The target is a DUF1320 domain-containing protein from Geobacteraceae.

Target sequence: MYCTLEDIKKSRVQEARLIQLTDDADTGEVNEEAVNGAISDAGEMIDGFLRGRYPLPLNPVPGLIRTIALDLATYGIYGLKPEFELPKLVGDRYQTSTKLLMRIQDGKMDLYEKDEPAQVQASGGPAFIQGTSVFTEERLKNF

Starting nanobody, numbered sequentially along the chain: EVQLVESGGGLVQAGGSLRLSCVASGIDLGLYVMAWYRQPPGNERDWVATIGLSMIRYADSVKGRFTVSRDNAKNTLYLQMNSLEPEDTATYYCWDFVHKIWGQGTLVTVSS

The predicted pose of the binder on its target:
């Protein structure tokens, strides 16, 4: 995950709007599962573009990637209710962020400064037990 | 530029089935939220179904009868329509949510 529900509420979609977009059960609350699903989809899309160029998941998460994740997740949330007008800014940010991911994927844009040492972090990766390297999850072939 | 072209419409008897296609060009269809709408004669366009990145939603009037899908290799969106009723008669459009582009539509006529 490259962003959080709180990030979305703070900078992208006010809580009242999130309720309108996600609360199919009429609970009066944000459907956190739906928002977290959109955040997860955004992270998987980012990973798909970056796989093979960067160790995944990214650590530390660059500010640009957090911004891209917010843009992708916000678009996904609006896509839950297409009967609502997609705000122009949300659509524009999605298209810009998708283009940035393509540029990063093609090597036309770097996530880290050229002389910055490689990031070596054990946290945020697949579960890794000392002396065992086990990928117990089957990868989703569609993303 | 983005273009959407629907096909597969026609005349069918009530209870029958049709599969509509929407071929996209100018975008990678798998990266975008897409939808089907329909416009009954003399009425406004009504939402039918949406296919997002991982989620699919249907209007209540078509749940259980219609299925949306896509084939990313052919850059094509599909609408499988089963158990058709005369009230399903409409021009069907595919819709690109972010680019706000409609196709030209394909007419479905369901006779009793």

All structures and binding outcomes here are computed predictions, not measurements.

## Step 1: L53D

The binder's L53, in CDR2, only grazes target D41, M45 and Y94. Is predicted binding preserved, improved or reduced following L53D?

Sharply reduced, and no reliable pose emerges. A carboxylate probably suits neither the acidic D41 nor its hydrophobic neighbours. L53 stays.

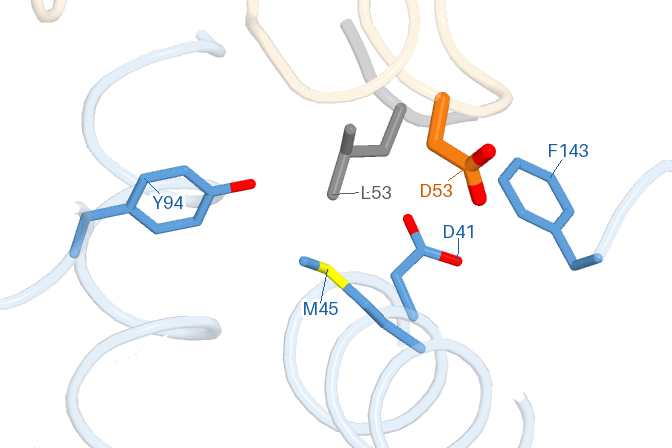
L53D laid onto the earlier pose near D41, M45 and Y94, with the old side chain gray, the new one orange and target residues blue. Each close-up shows one of several predicted models, with close polar atoms joined by dashes; the discussion ignores those that don't recur across predictions.

## Step 2: K100R

In CDR3, K100 forms a salt bridge with target E85 and hydrogen-bonds to the target's L86 backbone. True or false: K100R is predicted to bind less tightly than the running best.

True, and the pose becomes uncertain. Arginine keeps the charge, so its bulkier tip may be the difficulty. K100 remains.

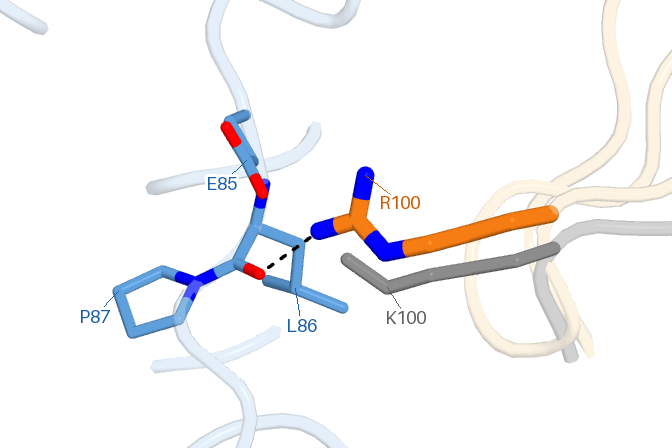
K100R beside target E85, L86 and P87.

## Step 3: R57E

CDR2's R57 lies against target L80 and K81, hydrogen-bonds to the L80 backbone and pairs with E83. Tell me if R57E compromises modelled binding.

Yes, severely, leaving no dependable pose. Glutamate cannot donate that hydrogen bond and would likely repel E83. We keep R57.

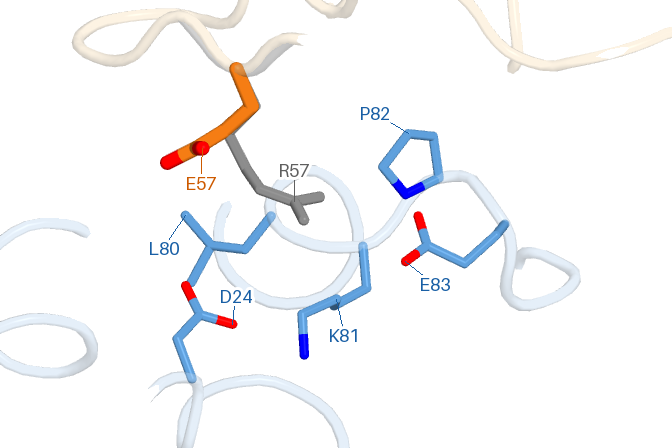
R57E laid onto the earlier pose near target D24, L80, K81 and E83.

## Step 4: V98S

V98, in CDR3, nestles against target Y75, L86, G91 and Q95. Could you tell me whether V98S improves predicted affinity?

No, it holds about steady. Serine touches only Y75, but its new hydrogen bond there may offset the lost packing. The running best retains valine.

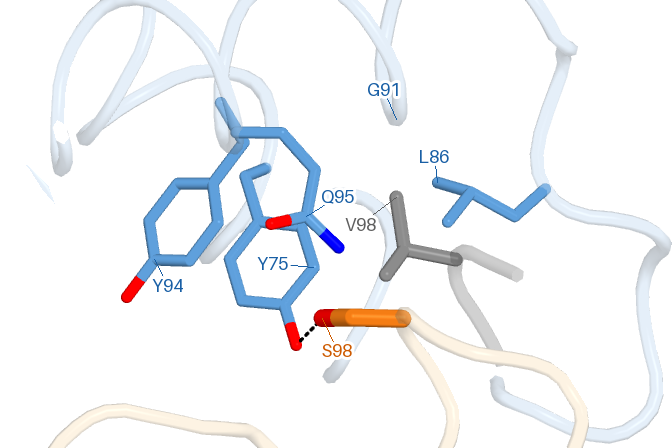
V98S among target Y75, L86, G91 and Q95.

## Step 5: F97Y

Next door, F97 contacts target Y75, Y78, G79, P82 and L86. Does F97Y preserve, improve or reduce computed binding?

It improves it. The ring keeps its contacts, and tyrosine adds hydrogen bonds to the target backbone at Y78 and F84. Its hydroxyl likely satisfies polar groups that phenylalanine cannot. F97Y joins the running best.

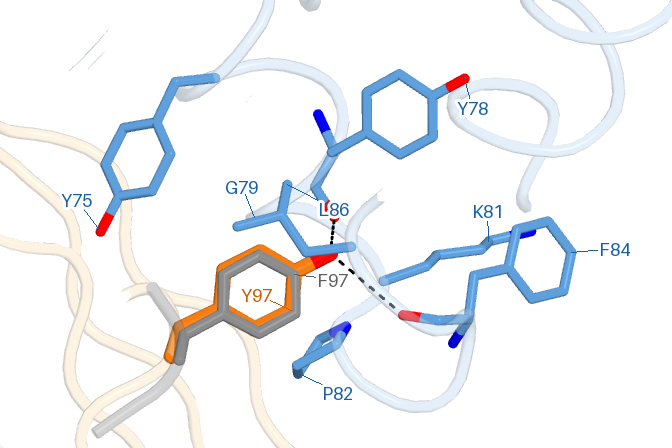
F97Y with target Y75, Y78, P82, F84 and L86.

## Step 6: Y97R/V98F

Y97 holds that site between target helix and loop, while V98 meets target Y75, L86, G91 and Q95. True or false: Y97R/V98F is expected to bind less tightly than the running best.

True, far less tightly, with no trustworthy pose. Losing the ring at 97 or crowding position 98 could be responsible. Neither mutation is kept.

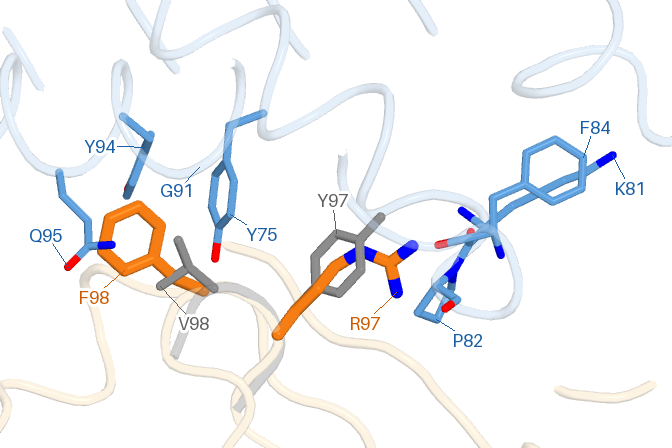
Y97R/V98F laid onto the earlier pose near target Y75, P82, F84 and Y94.

## Step 7: V98L

Return to V98, against target Y75, L86, G91 and Q95. Does V98L compromise predicted binding?

It doesn't; it strengthens it. Leucine keeps those partners and reaches target Y94, although the binder's Y97 loses touch with Y75. The longer side chain seems to fill this hydrophobic hollow better. V98L is carried forward.

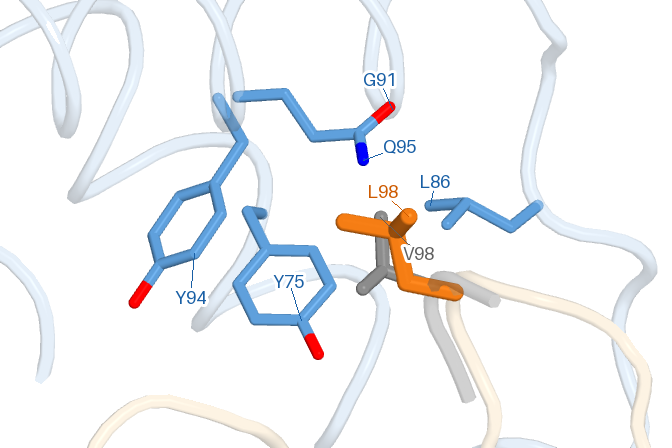
V98L among target Y75, L86, G91, Y94 and Q95.

## Step 8: Y97K/K100E

Y97 rests on target Y78, G79, P82 and L86 and bonds to the Y78 and F84 backbone; K100 bonds to the L86 backbone. Would you say Y97K/K100E improves modelled affinity?

No, it drops steeply. K97 hydrogen-bonds to the target backbone at P82 and F84 but packs only against L86, and E100 makes no lasting contact. Lost ring packing and an acid near target E85 are both plausible causes. Both mutations are dropped.

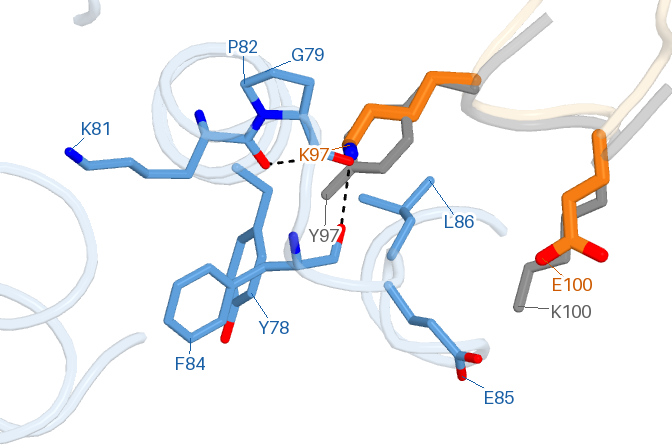
Y97K/K100E near target P82, F84, E85 and L86.

## Step 9: Y32F/S54Y

CDR1's Y32 leans on target Y94, and CDR2's S54 hydrogen-bonds to target D41. Is predicted binding preserved, improved or reduced following Y32F/S54Y?

Greatly reduced. F32 still meets Y94, while Y54 lies against D41 without the hydrogen bond, and the binder's L53 shifts from D41 to Y94. Position 54 is the likelier culprit, though the pair cannot settle that. We keep neither.

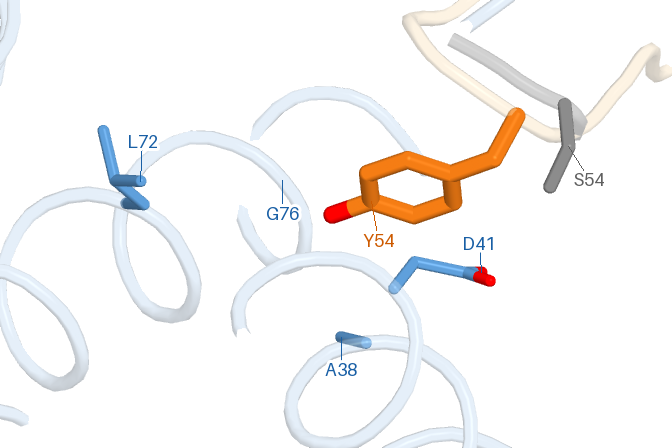
S54Y near target A38, D41, L72 and G76, with the old binder laid onto the new pose.

## Step 10: V33I/G52F

CDR1's V33 contacts target Y75 and G79, with a backbone hydrogen bond to Y75. G52, in CDR2, has no stable partner. True or false: V33I/G52F is predicted to bind less tightly than the running best.

False; it binds far more tightly. I33 repeats valine's contacts, while F52 reaches target Y75, G76 and Y94, plausibly filling space that glycine leaves empty. The binder's Y97 also trades its backbone bond to target Y78 for one to L86. Both mutations are carried forward.

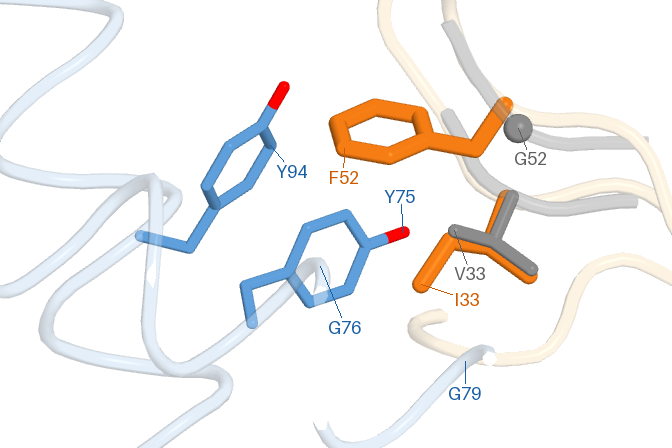
V33I/G52F against target Y75, G76, G79 and Y94.

## Step 11: H99R

CDR3's H99 hydrogen-bonds to target Q95. Tell me if H99R compromises computed binding.

No, it is essentially intact. Arginine merely brushes Q95, suggesting that the hydrogen bond contributes little. H99 stays.

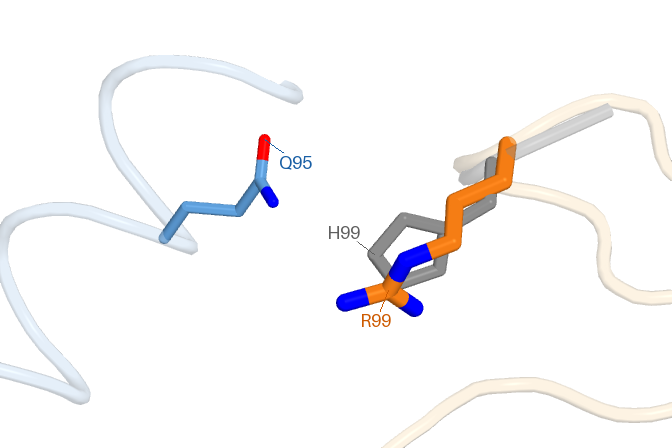
H99R beside target Q95.

## Step 12: I33V

I33 sits on target Y75 and G79, its backbone bonded to Y75. Does the reversion I33V improve predicted affinity?

No, it is about the same, and valine makes the same contacts. Since F52 is still present, this points to G52F as the source of the gain in step 10. The running best keeps I33.

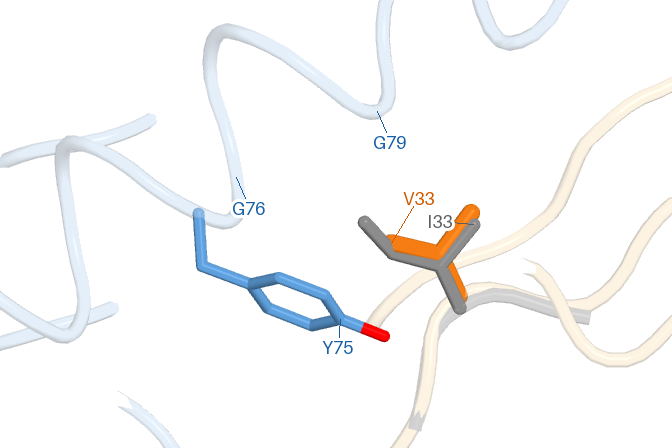
I33V beside target Y75, G76 and G79.

## Step 13: L98F

L98 touches target Y75, L86, G91, Y94 and Q95. Does L98F preserve, improve or reduce modelled binding?

It reduces it. Phenylalanine loses L86, and the binder's H99 loses its bond to Q95. A hollow that tolerates serine and favors leucine may fit a rigid ring poorly. L98 remains.

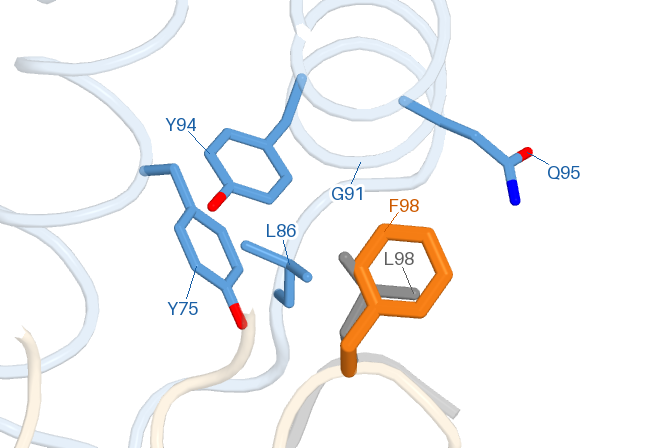
L98F among target Y75, L86, G91, Y94 and Q95.

## Step 14: S54L

S54 now hydrogen-bonds to target D41 through both backbone and side chain. True or false: S54L is expected to bind less tightly than the running best.

True. Leucine only skims target D41 and E44, and the binder's M55 leaves target G79. As step 9 hints, this acidic spot seems to prefer a small hydrogen-bond donor. We keep serine.

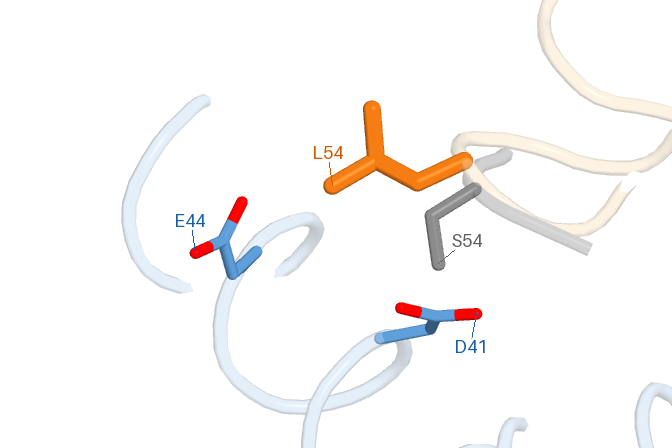
S54L near target D41 and E44.

## Step 15: F52L/K100W

F52 presses against target Y75, G76 and Y94, while K100 now has only slight contact with target E85 and L86. Does F52L/K100W compromise predicted binding?

Yes, badly. L52 reaches only target G79, which the binder's I33 and M55 lose, and W100 rests on E85. Losing the ring at 52 is a likely cause, but tryptophan may share the blame. Neither is kept.

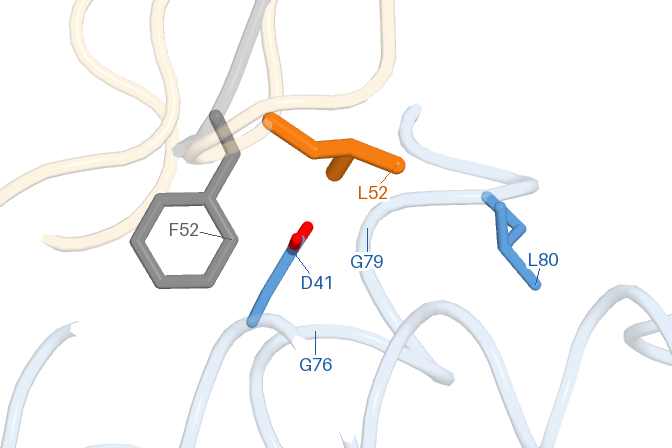
F52L near target D41, G76, G79 and L80, with the old binder laid onto the new pose.

## What the target asks of a binder

The best design is that of step 10, carrying V33I/G52F/F97Y/V98L. It has a confidently modelled interface and is predicted to bind far better than the starting nanobody.

Final sequence: EVQLVESGGGLVQAGGSLRLSCVASGIDLGLYIMAWYRQPPGNERDWVATIFLSMIRYADSVKGRFTVSRDNAKNTLYLQMNSLEPEDTATYYCWDYLHKIWGQGTLVTVSS

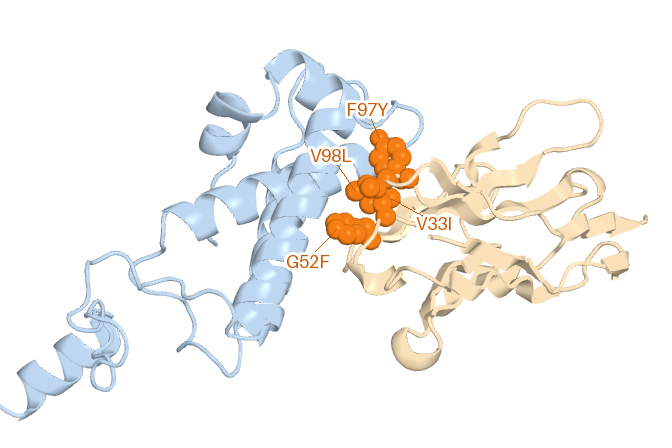
The whole final complex, target pale blue and binder pale orange, with side chains that differ from the start as orange spheres.

The predictions favor covering the target's helical surface around Y75 and Y94 with well-fitted hydrophobic side chains: phenylalanine at binder position 52, leucine at 98, and either valine or isoleucine at 33. At 97 they favor tyrosine, which combines ring packing with hydrogen bonds to the backbone of the target's F84–L86 loop.

Around this core, they favor leucine at 53, a small donor at 54 for target D41, and arginine at 57, which in the final model bonds to the target's L80 backbone and pairs with D24. Lysine is preferred over arginine at 100, while 99 accepts histidine or arginine.

They argue against acids at 53 or 57, a bulky side chain at 54 and phenylalanine at 98. Basic residues at 97, leucine at 52 and glutamate or tryptophan at 100 also look unfavorable, though each appears only alongside another mutation.